Biochemist: The target is a bacterial HotDog ACOT-type domain-containing protein, with this sequence: MEPELTQAPAHSVRRSQVEMTEHVLPEYTNSLGNIFGGQIMCWIDICAAIAAQRHCRSVVVTRSIDAVEFIKPIKTGHIVVLRGQVNATFHTSMECGVSVWSESPLTGELHKAVKAYATFVALDEHGRPKKVPPLVLGSDEDRRRADAAGARRAARLAVRAASHDTGASRLPPP

The starting design is an 82-residue minibinder: MRQDYRNPAVRAYAAFQLGVDPEDFNEKHEKAGDVYFRAVAQVREAAGGRPMPASEFFREVGERFLHPSSPEDRRDIAEAFR

Modelled complex:
Amino acid sequence: MEPELTQAPAHSVRRSQVEMTEHVLPEYTNSLGNIFGGQIMCWIDICAAIAAQRHCRSVVVTRSIDAVEFIKPIKTGHIVVLRGQVNATFHTSMECGVSVWSESPLTGELHKAVKAYATFVALDEHGRPKKVPPLVLGSDEDRRRADAAGARRAARLAVRAASHDTGASRLPPP
Amino acid sequence: MRQDYRNPAVRAYAAFQLGVDPEDFNEKHEKAGDVYFRAVAQVREAAGGRPMPASEFFREVGERFLHPSSPEDRRDIAEAFR
């Protein structure tokens, strides 16, 4: 039985959707048994990259991880479920959204722990930015998310213009 | 340089990176947060503006954070996770 996502129209938001499942290993945790954010950021980057790759079918690179909302820690023994998708496309870049959930292996209870947005750039075979296919918005929810992504991008660009910032960092400020 | 932990965004980011519940975040976590942010600054300085994959960046930060040369920093980290 094929997953519903593989039957979605080409370049649709649904076609870009990713679910990753990870175990919390002790090496990822502090001595209280909670996972370090850096490991979560690595998983977010991977999940978002896959969503971007599904959309554009080319090499992608992380431009930035633009915002991270931390809700609660994730403990040793829990299952980490990441759900990602492309929210919006621009000329050579895409914004991906990733939600990170903690699942109790004993009860199956699922709690949202992290929400993040990342920007990816598509590359051609020479490593140069290339135009991404337009995102097909199939629902009001898709349109709302694309509008929100556009607003986040506009805010980032306004900050760069005001500060004459090089825009080199792909990670949130400390 | 110390971060301003009265800023909710700074507190939330520090709590996230340390794996500490924001509700439990206090002065001992601020000290460990300072060690973490110094590690971040060190990795950024060493990179000199070079782009880094997220996995490389956080591995480099984690190495410096978990194995600081300063005895005071090692103590601050240990206290945060006691």

Structural biologist: All the structures and binding effects we discuss are computed predictions, not experimental results.

Biochemist: What happens in the first round, with P53T in a binder loop?

Structural biologist: It is predicted to bind better and becomes the incumbent, the design that new substitutions are added to and compared with. Neither proline nor threonine touches the target consistently, so contacts don't explain the gain. Releasing proline's backbone constraint may help the adjoining third helix settle.

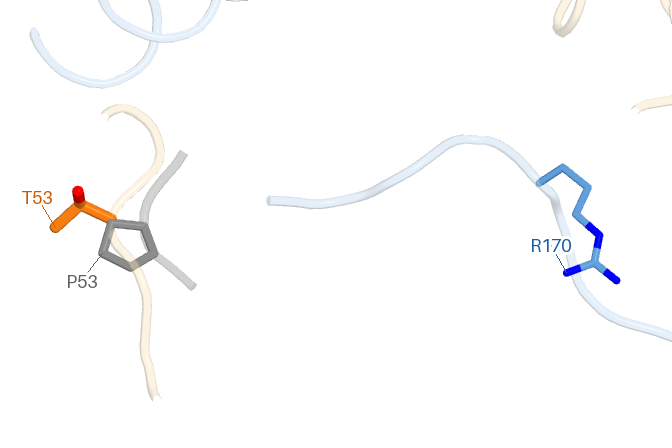
Binder substitution P53T near target R170, with the old side chain gray, the new one orange and target residues blue. Throughout, dashed lines are the polar contacts of just the one model drawn; some don't hold up in repeat predictions, and the text doesn't count them.

Biochemist: What about G19F, in the loop after the first helix?

Structural biologist: It is a far poorer predicted binder and is dropped. The glycine backbone hydrogen-bonds to target N30 and N34, whereas the variant cannot be placed reliably. This turn probably needs glycine's small size or unusual backbone angles.

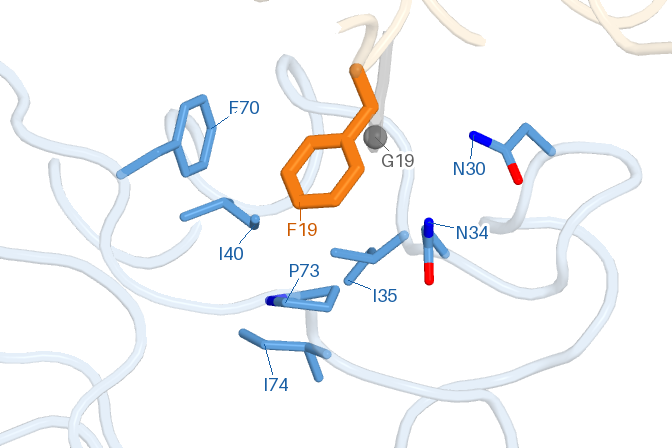
G19F with target N30, N34, F70 and P73.

Biochemist: And V20A, next along that loop?

Structural biologist: It underperforms badly in silico, so valine stays. Valine only grazes target F70 and P73, and alanine just P73. Yet binder F16 loses target V68, binder G19 its hydrogen bond to target N30, and binder P22 its contact with target F70. I infer that valine braces the loop for its neighbors.

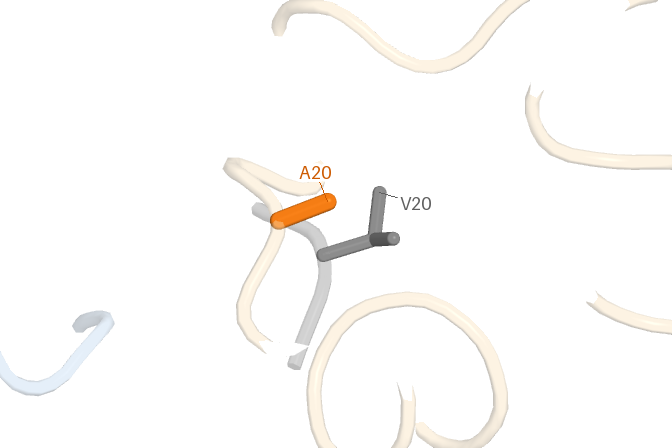
V20A, with no target residue near enough to show.

Biochemist: How does F16I fare, in the first helix?

Structural biologist: It is predicted to bind far worse and is discarded. Phenylalanine nestles among target G37, I40, M41, V68, F70 and V114, with a hydrogen bond between its backbone and that of G37. Isoleucine yields no dependable binding arrangement, suggesting that hydrophobicity alone doesn't satisfy this pocket.

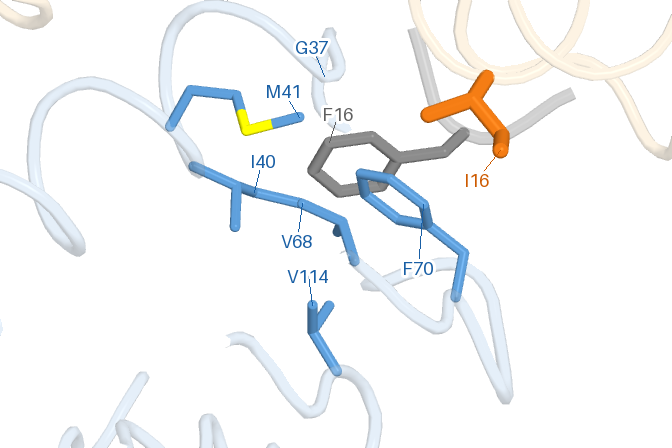
F16I among target G37, I40, M41, V68, F70 and V114.

Biochemist: What does F16Y do?

Structural biologist: It is far inferior by the score, and phenylalanine remains. Tyrosine adds only a hydroxyl, yet the binder's placement becomes uncertain. Burying that polar group among the target's nonpolar side chains may be costly.

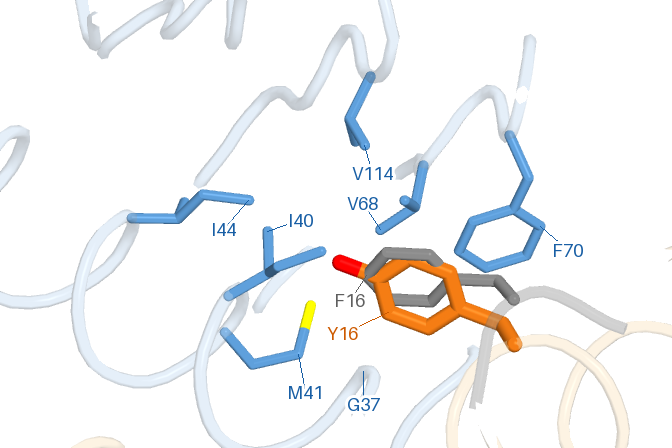
F16Y with target I40, M41, I44, V68 and F70.

Biochemist: And F16M?

Structural biologist: That is also a much poorer predicted binder and is set aside. Methionine keeps the backbone bond to target G37 but rests against only M41 and F70 in the pocket. Binder V40 gains target P172, but a flexible chain apparently fills the pocket less well than a broad ring.

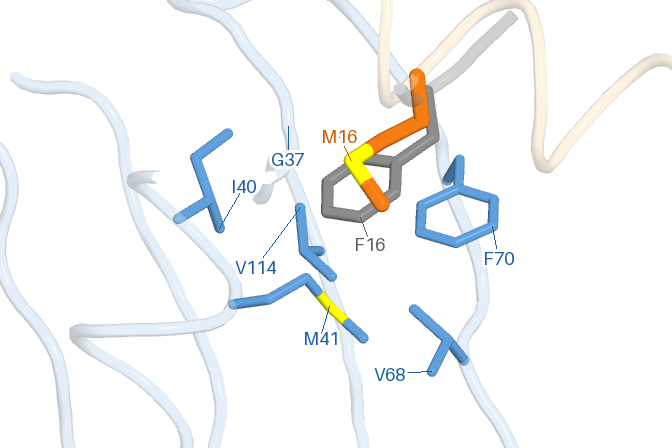
F16M among target G37, I40, M41, V68, F70 and V114.

Biochemist: What comes of L66F, in the third helix?

Structural biologist: It underperforms in silico, so leucine stays. Both side chains lie against target F36, and the contacts leave the decline unexplained.

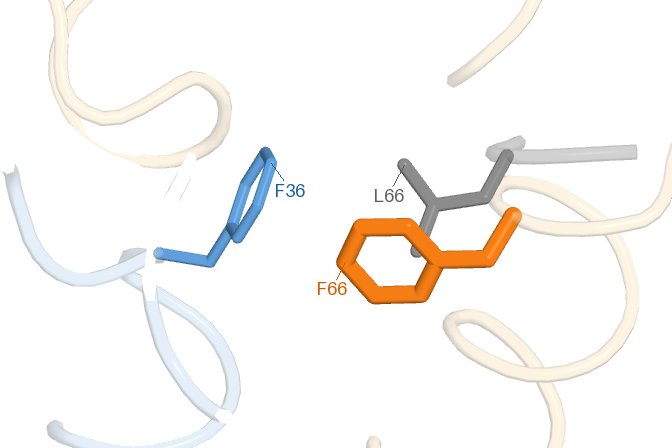
L66F beside target F36.

Biochemist: How about the loop substitution D21E?

Structural biologist: It is predicted to destabilize the complex greatly and isn't kept. Either acid touches target P73. Binder S55 gains hydrogen bonds to target C42 and D45, but binder F16 loses target V68. The longer side chain may nudge the phenylalanine from its best position, outweighing the new bonds.

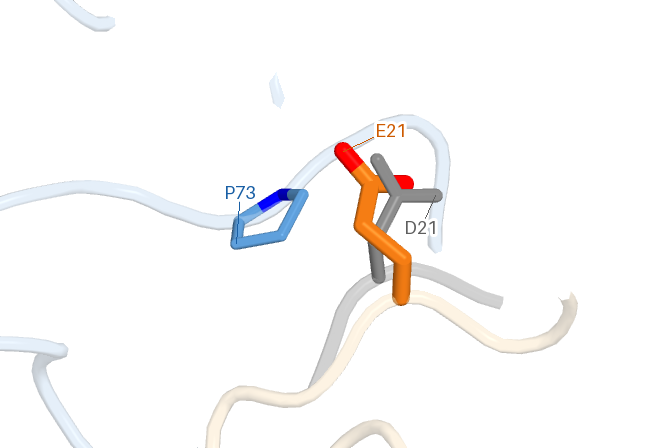
D21E beside target P73.

Biochemist: And L18K, at the end of the first helix?

Structural biologist: It is predicted to bind much worse, leaving the incumbent in place. Leucine's backbone hydrogen-bonds to target N30, while the lysine variant has no trustworthy placement. Lysine could offer the same backbone bond, so I suspect its charge is unwelcome near target L32 and F36.

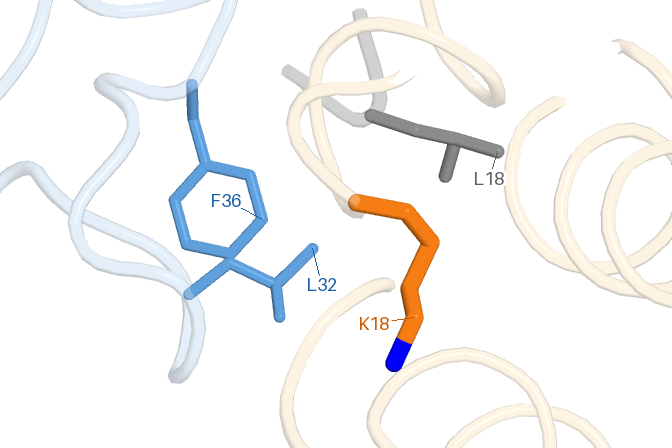
L18K overlaid on the earlier design's pose, with target L32 and F36.

Biochemist: What does the round with A9E, in the first helix, show?

Structural biologist: It outperforms the incumbent in silico and is carried forward with P53T. Neither residue has a persistent target contact, so the cause is unclear. Glutamate near a helix's start can favor helix formation, which is one possibility.

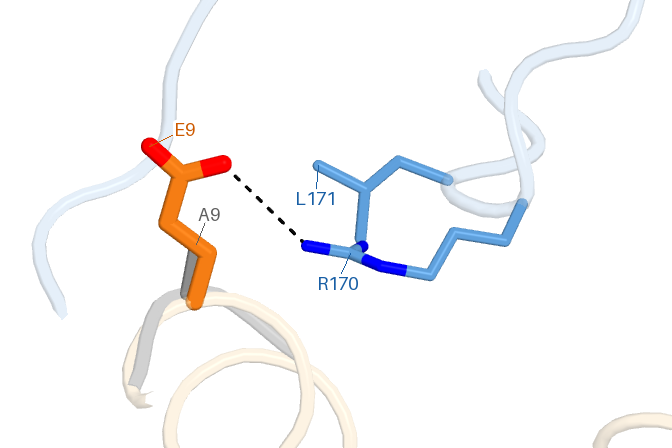
A9E near target R170 and L171.

Biochemist: How does L66R compare?

Structural biologist: It is about level by the score, so leucine is retained. Arginine still leans on target F36, and binder F57 picks up target P174. Its aliphatic stem may stand in for leucine better than a rigid aromatic ring does.

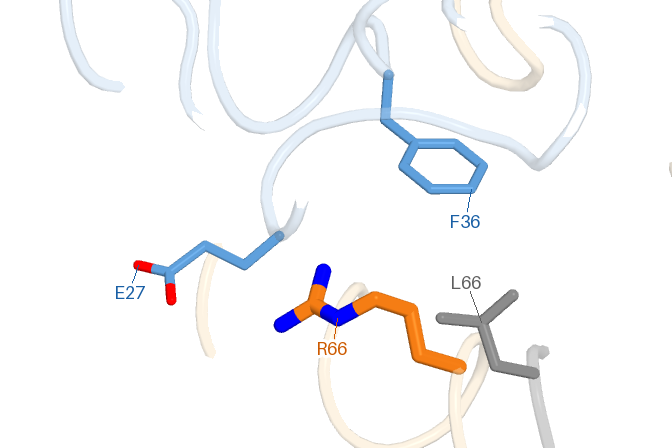
L66R with target E27 and F36.

Biochemist: What about Q17M, in the first helix?

Structural biologist: It is predicted to stabilize the complex and joins the incumbent. Both residues contact target G37 and share a backbone hydrogen bond with it. Methionine gives up glutamine's bond to the backbone of target G38 but reaches target M41, while binder F57 gains target P174. Nonpolar packing seems worth more here than the polar bond.

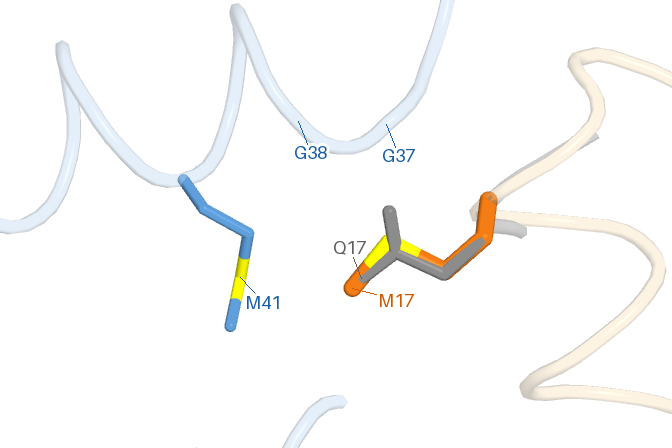
Q17M with target G37, G38 and M41.

Biochemist: And N7D, in the loop before that helix?

Structural biologist: Predicted binding is essentially unchanged, and asparagine stays. Neither the amide nor the acid engages the target steadily, which fits the neutral result.

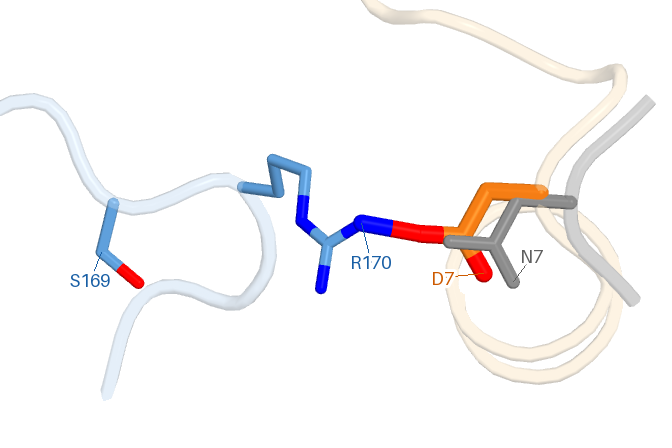
N7D near target S169 and R170.

Biochemist: What happens with F81T, in the fourth helix?

Structural biologist: It is a far poorer predicted binder and is rejected. Phenylalanine covers target N30, L32 and F36, and its backbone bonds to target S31. Threonine retains only N30 and L32 of these, and the binder shifts. Despite new contacts elsewhere, binder F16 loses target V68 and its bond to target G37, and binder M17 loses target M41. The large ring probably helps hold the whole binder in register.

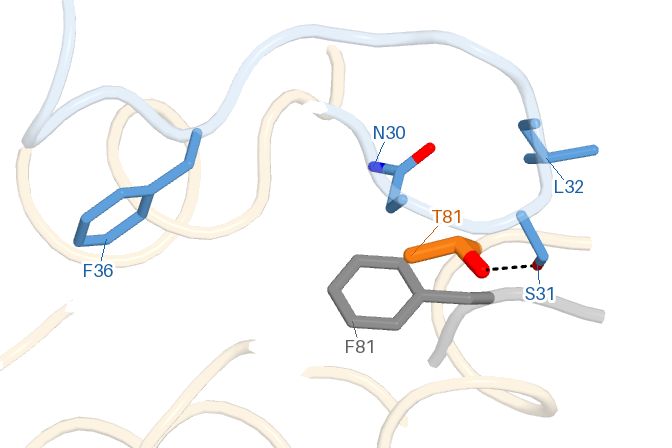
F81T with target N30, S31, L32 and F36.

Biochemist: How does T53A fare, back in the loop before the third helix?

Structural biologist: It performs about the same in silico, so threonine remains. Neither residue holds a target contact, although binder R44 loses target P172. The earlier gain here may owe more to removing proline than to adding threonine.

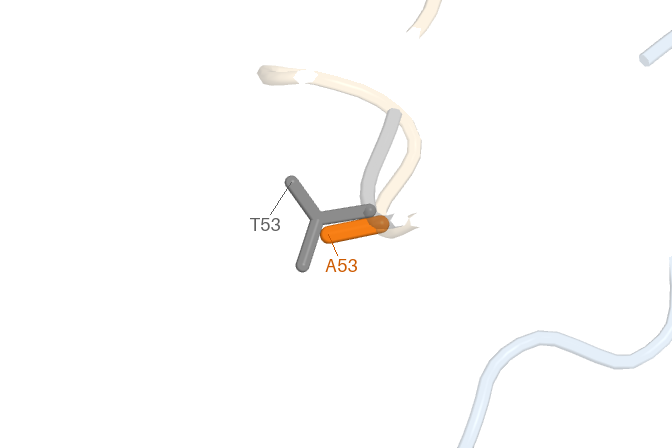
T53A, with no target residue close enough to appear.

Biochemist: And E9D, in the first helix?

Structural biologist: It roughly ties by the score, and glutamate is kept. Aspartate lacks glutamate's faint touch on target L171, and binder R44 loses target P172 and its bond to the backbone of target P173. Those contacts appear dispensable, and the shared negative charge may matter more than length.

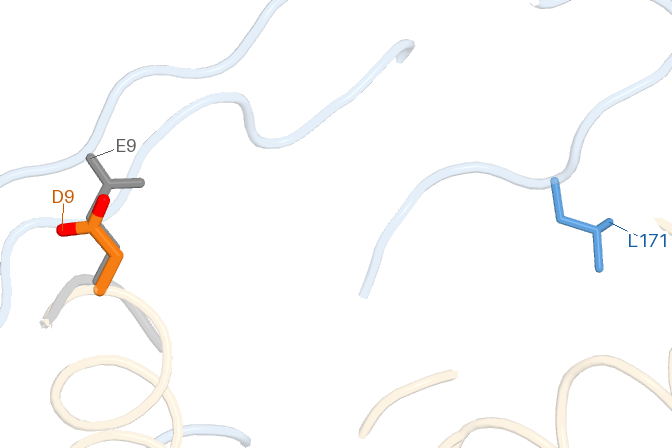
E9D near target L171.

Biochemist: What does F16V do in this incumbent?

Structural biologist: It is predicted to bind worse and isn't adopted. Valine preserves the backbone bond to target G37, but its packing shrinks to target F70 alone. Binder D21 and P22 lose target P73 and F70 respectively, though binder S55 gains target C42. Valine is probably too small for the pocket.

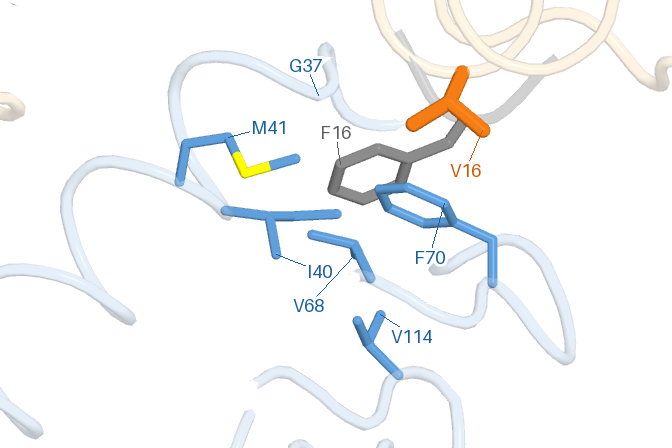
F16V among target G37, I40, M41, V68, F70 and V114.

Biochemist: And F16Y, now alongside A9E and Q17M?

Structural biologist: Again it is far inferior by the score, so the incumbent stands. This time tyrosine sits in the pocket, keeping phenylalanine's contacts except target V68. Binder S55 gains a bond to target C42, but binder D21 and P22 lose their packing, and binder R44 its bond to target P173. The hydroxyl plausibly keeps the ring from seating fully.

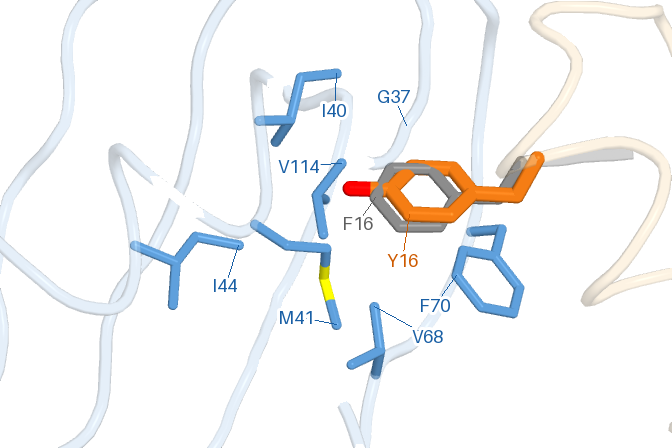
F16Y with target I40, M41, I44, V68 and F70.

Biochemist: Which design comes out best overall?

Structural biologist: The one carrying A9E+Q17M+P53T. It is a far better predicted binder than the start, with a confidently modelled interface. Its sequence is: MRQDYRNPEVRAYAAFMLGVDPEDFNEKHEKAGDVYFRAVAQVREAAGGRPMTASEFFREVGERFLHPSSPEDRRDIAEAFR

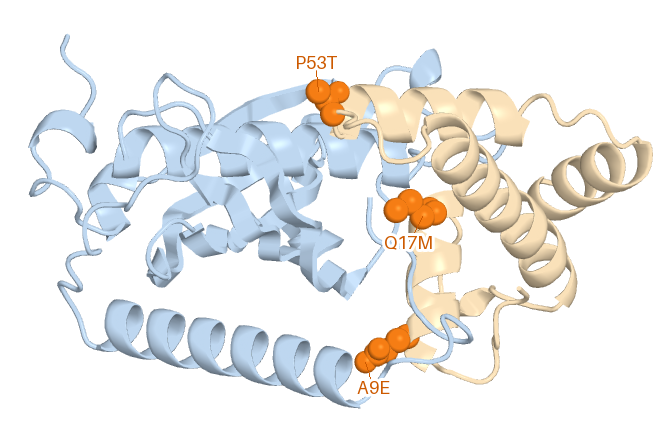
The final complex, with the target pale blue, the binder pale orange and the side chains of A9E+Q17M+P53T as orange spheres.

Biochemist: So what does this target want from a binder?

Structural biologist: The predictions favor phenylalanine at binder position 16, filling the pocket of target I40, M41, V68, F70 and V114, and methionine at 17, against target M41. Backbone hydrogen bonds tie binder positions 16 to 19 to target G37, N30 and N34. Binder F81 supplies a second aromatic anchor at target L32 and F36. Binder F58 also lies against target G38, M41 and C42, though no substitution tests it.

At the binder's edges, they favor leucine or arginine over phenylalanine at 66, an acid at 9, and threonine or alanine over proline at 53. They disfavor aliphatic residues or tyrosine at 16, lysine at 18 and threonine at 81. They also favor leaving the binder's G19, V20 and D21 loop intact, since adding a ring at 19, trimming 20 or lengthening 21 each sharply weakens predicted binding.